User: The target is excinuclease ABC subunit C from Flavobacteriales.

Target sequence: MCYCYILYSKSLNKYYIGHSCENLQERLRRHLSAHNGFTSKVKDWIIVYTEKFCSKAQAYKREREIKAWKSKLKIQKLISEKNRIEHPDL

Starting nanobody, numbered sequentially along the chain: QVQLQESGGGLVQAGGSLRLSCAASGRTSHIINMGWFRQAPGTEREFVAAIFGILGLPYYADSVKGRFTISIDKAKNTVYLQMNSLKPEDTAVYYCAAFALGLDQPAEFYWGQGTQVTVSS

Expert: Every structure and outcome here is a computed prediction, not a measurement.

User: What do the nanobody changes F52Y in CDR2 and L101R in CDR3 do?

Expert: This mutant is inferior by the score. In the parent sequence, Phe52 lies along target strand residues Ile47 to Thr50, and Leu101 touches target Gln76 and Ile79. The mutant cannot be placed reliably, so the cause is unclear.

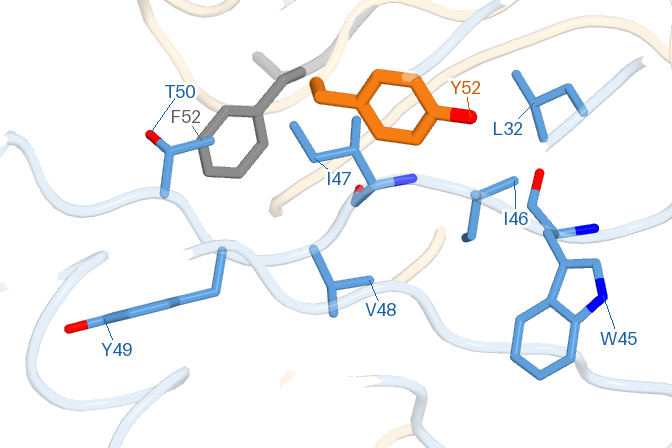
F52Y is overlaid on the earlier pose near target Ile47 to Thr50, with the old side chain gray, the new one orange and target residues blue. Throughout, dashed lines are the polar contacts of just the one model drawn; the text counts only contacts that most of the models share.

User: What about N33F, Y59D and L101F?

Expert: By the score, it is far inferior. Nanobody Asn33 and Tyr59 both hydrogen-bond to the backbone of target Ile47. Replacing them may undo that anchoring, but the new pose is too uncertain to tell.

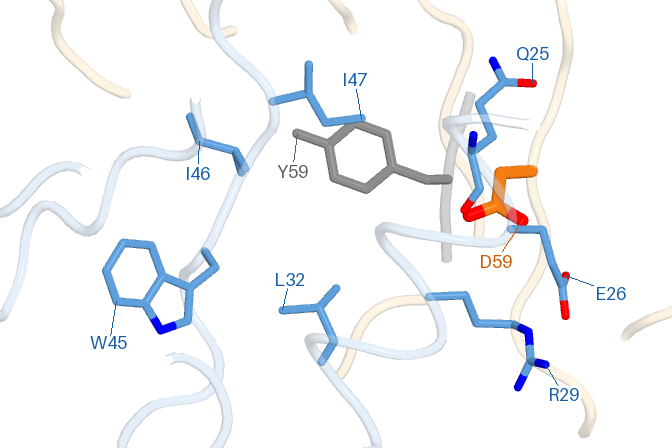
Y59D is shown near target Arg29, Leu32, Ile46 and Ile47.

User: And F52Y and L101R together with I54E?

Expert: That combination is far superior by the score and becomes the parent sequence. The pose shifts, and Glu54 forms a salt bridge with target Lys82, where Ile54 touched target Asn83 and Glu86. Tyr52 keeps the strand packing and adds hydrogen bonds to target Thr50's backbone and side chain, while Arg101 bonds to target Ile79's backbone. Only I54E separates this from the first mutant, so it makes the difference here, probably through charge pairing.

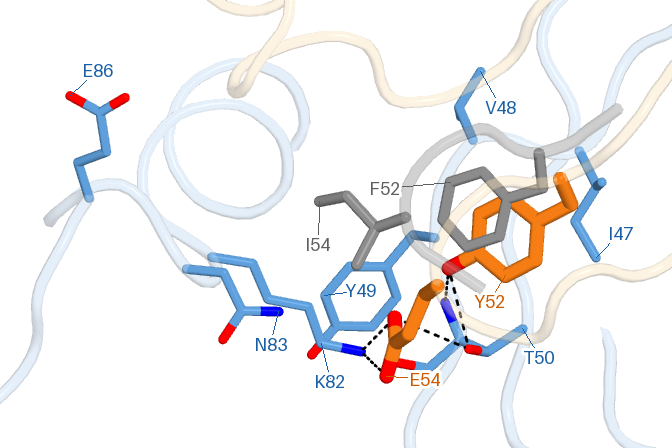
F52Y and I54E appear with target Thr50, Lys82, Asn83 and Glu86.

User: How do Y59S, L103T and F109P fare?

Expert: They are far inferior by the score. In the parent sequence, Tyr59 rests against target Leu28, Leu32 and Ile47, and Phe109 against target Tyr8, Lys10 and Ile46, while Leu103 has no stable partner. No dependable pose emerges, but losing two aromatic rings plausibly hurts.

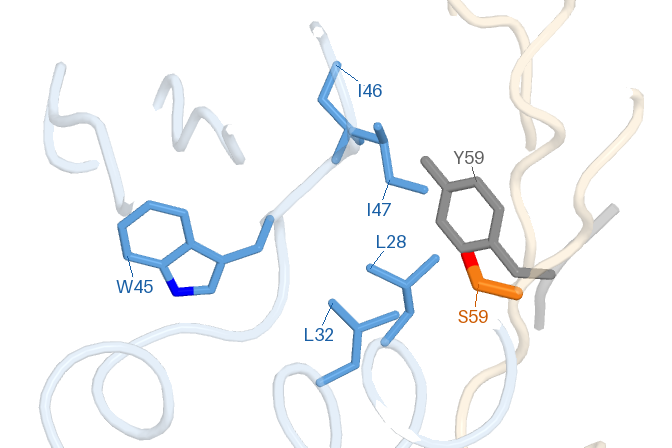
Y59S is shown beside target Leu28, Leu32 and Ile47.

User: What happens with G56D and Q105G?

Expert: The result is superior by the score, and both changes carry forward. Gln105 only grazes target Ser80, whereas Gly105 makes a backbone hydrogen bond to target Arg84, perhaps helped by glycine's flexibility. Nanobody position 56 has no lasting contact either way, and its contribution is unknown.

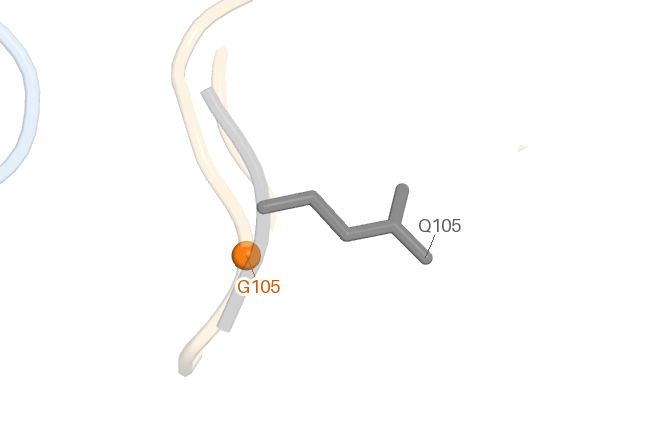
Q105G is shown with no target residue near enough to draw.

User: What about Y52W with F99L?

Expert: This pair is far inferior by the score. It removes Tyr52's hydroxyl and the Phe99 ring that sits against target Tyr8, Ile46 and Val48. Either loss could matter, and there is no trustworthy pose to inspect.

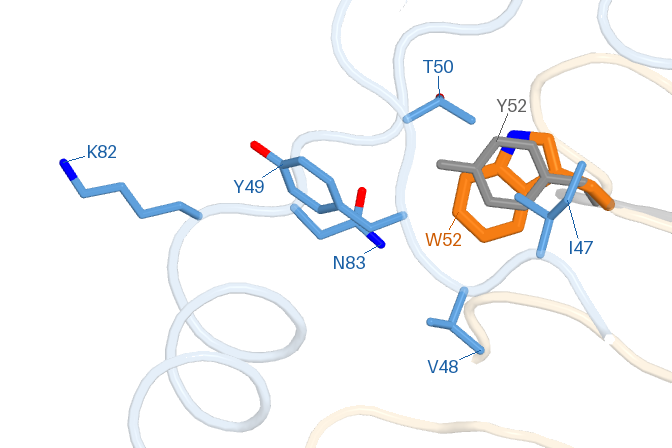
Y52W appears near target Ile47 to Thr50.

User: And H30K with N33S, in CDR1?

Expert: Superior by the score, this becomes the parent sequence. Lys30 reaches target Asn83 and Ile85, whereas His30 has no consistent contact. Ser33 gives up Asn33's packing against target Ile46 but keeps the bond to target Ile47's backbone, so a small polar residue seems sufficient.

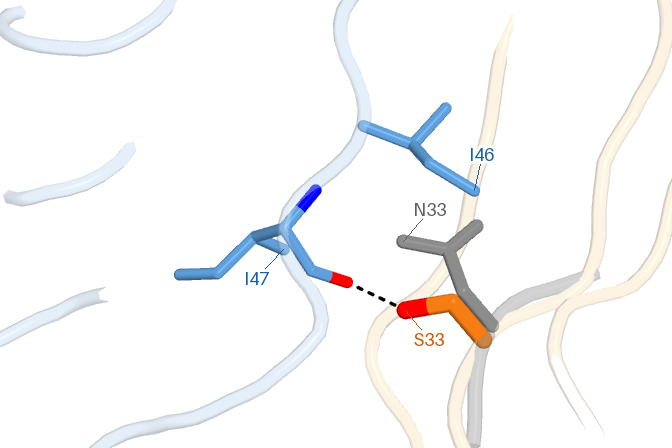
N33S is shown with target Ile46 and Ile47.

User: What do K30N and I32R do?

Expert: They leave the design far inferior by the score. Asn30 loses lysine's contacts, and Arg32 trades isoleucine's packing against target Val48 and Asn83 for a bond to target Lys82's backbone. That bond may be poor compensation for the lost packing.

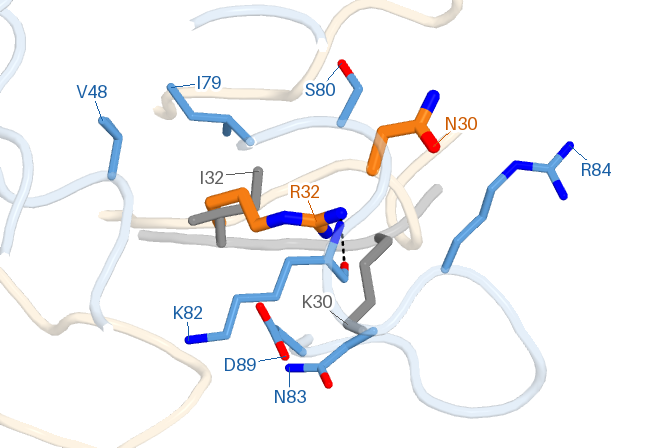
I32R and K30N appear near target Val48, Lys82 and Asn83.

User: How about K30Y, L103V and F109Y?

Expert: By the score, this mutant is inferior. Tyr30 only brushes target Arg84 and His87, and the shorter Val103 loses target Ile85, while Tyr109 keeps phenylalanine's partners. Reduced packing around target Asn83 and Ile85 may be responsible.

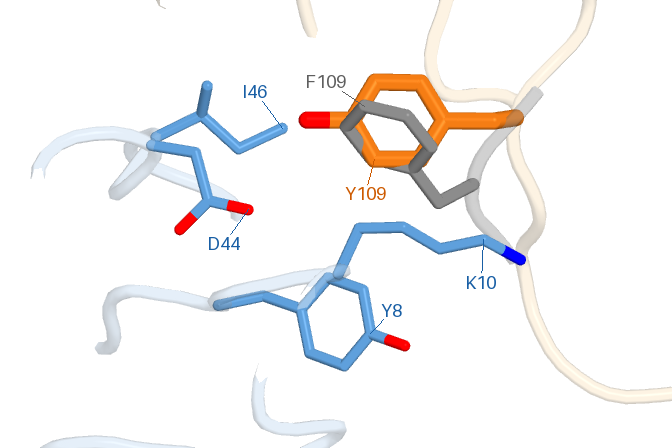
F109Y is shown beside target Tyr8, Lys10 and Ile46.

User: What comes of L55R, F99Y and R101S?

Expert: The mutant is far inferior by the score. Arg55 hydrogen-bonds to target Tyr3 but loses leucine's contact with target Thr50 and brings positive charge near target Lys52. Ser101 scarcely reaches target Ser80 and Asn83, which Arg101 lies against. Repulsion and lost reach may outweigh Tyr99's new hydrogen bond to target Tyr15.

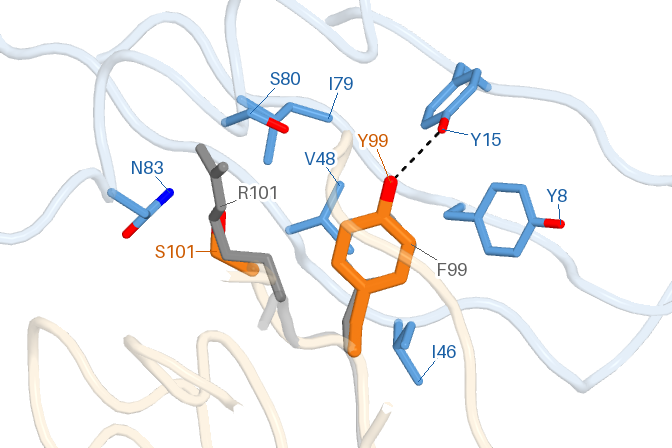
F99Y and R101S appear with target Tyr8, Tyr15, Ser80 and Asn83.

User: And Y52W with P58K?

Expert: It is far inferior by the score. Trp52 still covers the strand and bonds to target Thr50's side chain, but no longer to its backbone. Lys58 retains proline's backbone bond to target Gln25. The missing bond is one suspect, and the loss of proline's rigidity is another.

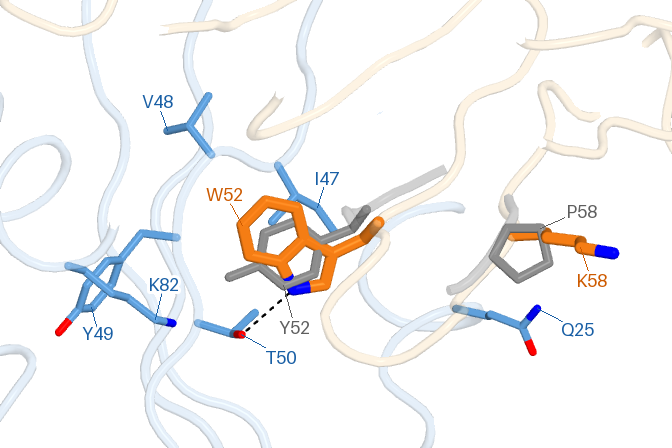
Y52W and P58K are shown with target Gln25 and Ile47 to Thr50.

User: What about R101E and A107T?

Expert: Together they are far inferior by the score. Glu101 bonds to target Asn83 but loses arginine's packing and its bond to target Ser80's backbone. Thr107 bonds only to target Ser80, whereas Ala107's backbone also engages target Gln76. CDR3 seems to fit this helix less well.

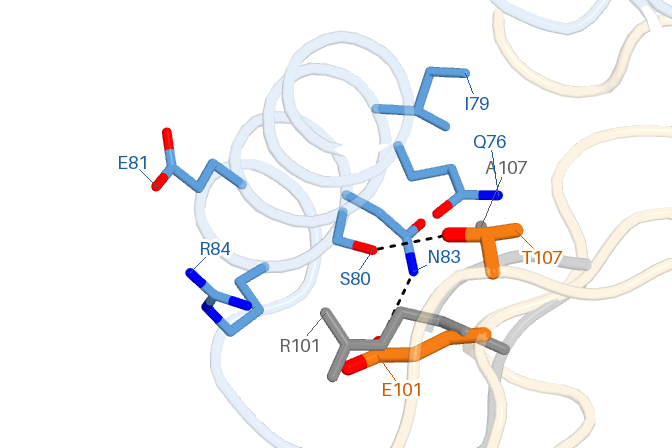
R101E and A107T appear near target Gln76, Ser80 and Asn83.

User: How do S29F and A107L compare?

Expert: They are superior by the score and join the parent sequence. Leu107 replaces alanine's backbone bonds with packing against target Gln76, Ile79 and Ser80, suggesting that a larger aliphatic group suits this helix face. Nanobody position 29 only skims target Ile85 before and after. Elsewhere, Arg101 gains hydrogen bonds to target Ser80 and Asn83.

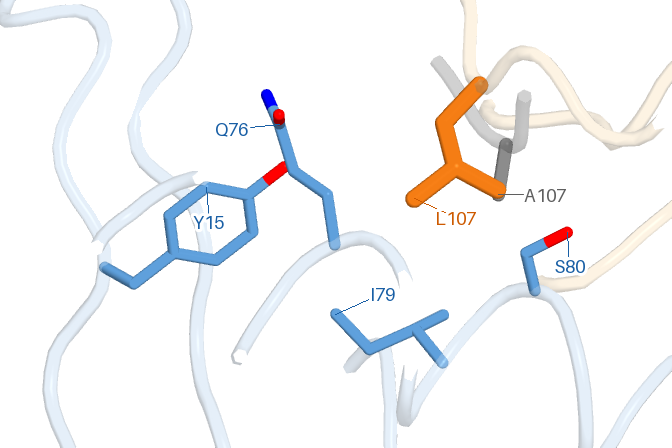
A107L is shown with target Gln76, Ile79 and Ser80.

User: What do T28G and P58G do?

Expert: The mutant is about level with the parent sequence by the score and is not kept. Gly28 loses threonine's contacts with target Pro88 and Asp89 and hardly meets target Ile85, so these loop contacts may matter little. Gly58 preserves the backbone bond to target Gln25.

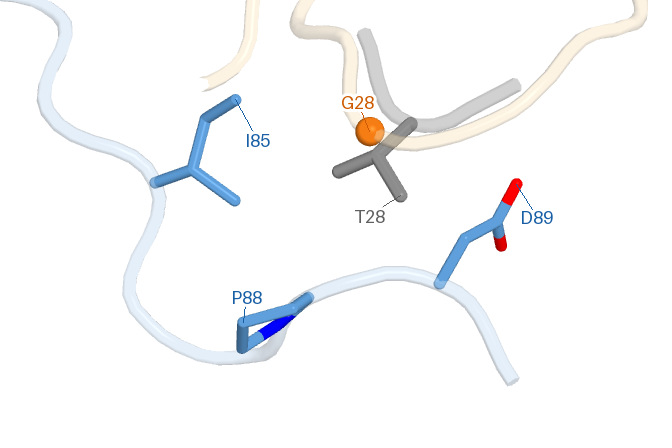
T28G appears beside target Ile85, Pro88 and Asp89.

User: And Y52F with L107F?

Expert: By the score, that is far inferior. Phe52 keeps the strand packing but, lacking a hydroxyl, loses the bonds to target Thr50. The bulkier Phe107 loses target Gln76, and nanobody Arg101 loses some helix contacts. Either change could be responsible.

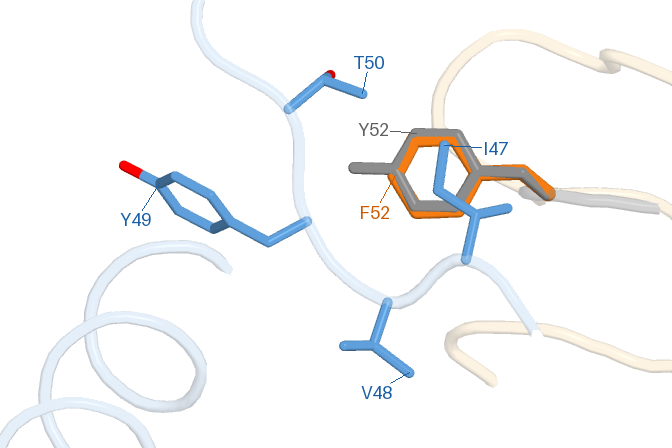
Y52F is shown along target Ile47 to Thr50.

User: What happens with L55G and F99N?

Expert: This mutant proves far inferior by the score. Gly55 gives up leucine's contacts with target Tyr3 and Thr50, and Asn99 keeps target Val48 but loses target Tyr8 and Ile46. Both changes probably leave hydrophobic surface uncovered.

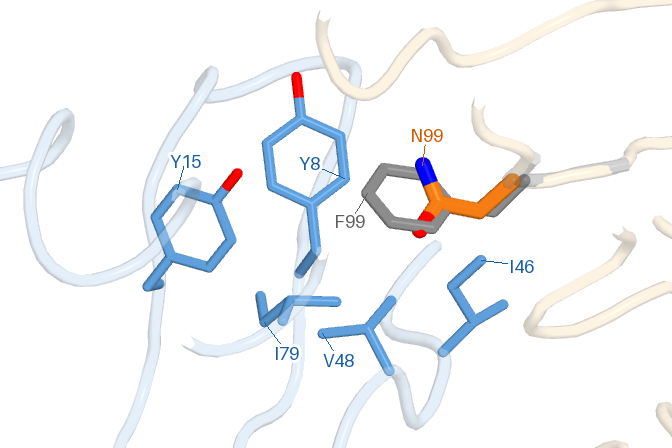
F99N appears with target Tyr8, Ile46 and Val48.

User: What about Y52H and F99Y?

Expert: The pair is far inferior by the score. His52 touches only target Ile47, losing tyrosine's hydrogen bonds and most of its packing. Tyr99 keeps phenylalanine's contacts and adds a bond to target Tyr15. That points toward His52, though F99Y is never tested alone.

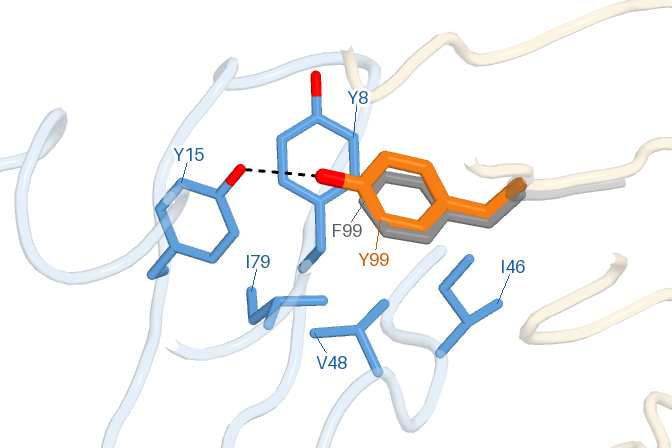
F99Y is shown near target Tyr8, Tyr15, Ile46 and Val48.

User: Which design is best overall, and what does this target want?

Expert: The best carries S29F, H30K, N33S, F52Y, I54E, G56D, L101R, Q105G and A107L. It is far superior to the start by the score, with a confidently predicted interface.

Its sequence is: QVQLQESGGGLVQAGGSLRLSCAASGRTFKIISMGWFRQAPGTEREFVAAIYGELDLPYYADSVKGRFTISIDKAKNTVYLQMNSLKPEDTAVYYCAAFARGLDGPLEFYWGQGTQVTVSS

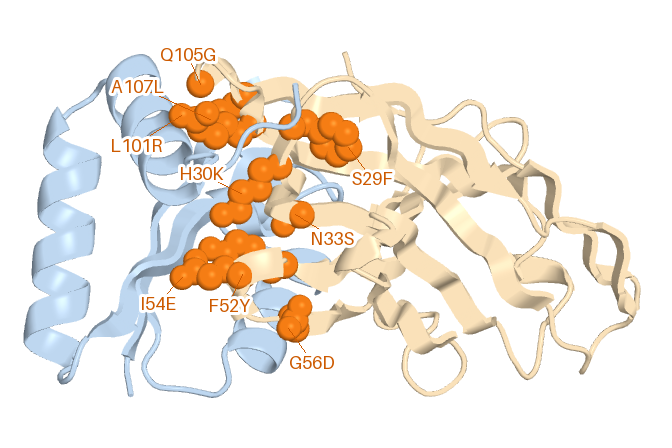
The final complex shows the target in pale blue and the nanobody in pale orange, with side chains that differ from the start as orange spheres.

The predictions favor covering the target's Ile46 to Thr50 strand and its neighbors with hydrophobic side chains while hydrogen-bonding to its backbone. Nanobody Tyr52 and Tyr59 do both, Ser33 adds a backbone-directed bond, and Ile32, Leu55, Phe99 and Phe109 supply packing. Around the target's helix, they favor an acidic residue at nanobody position 54 facing target Lys82, long side chains such as Lys30 and Arg101, and leucine at 107.

They disfavor replacing nanobody Tyr52 even with another aromatic, removing the rings at 59 or 99, shortening 30 or 101, and putting arginine at 32 or 55. Because these changes come in combinations, each warning is an inference.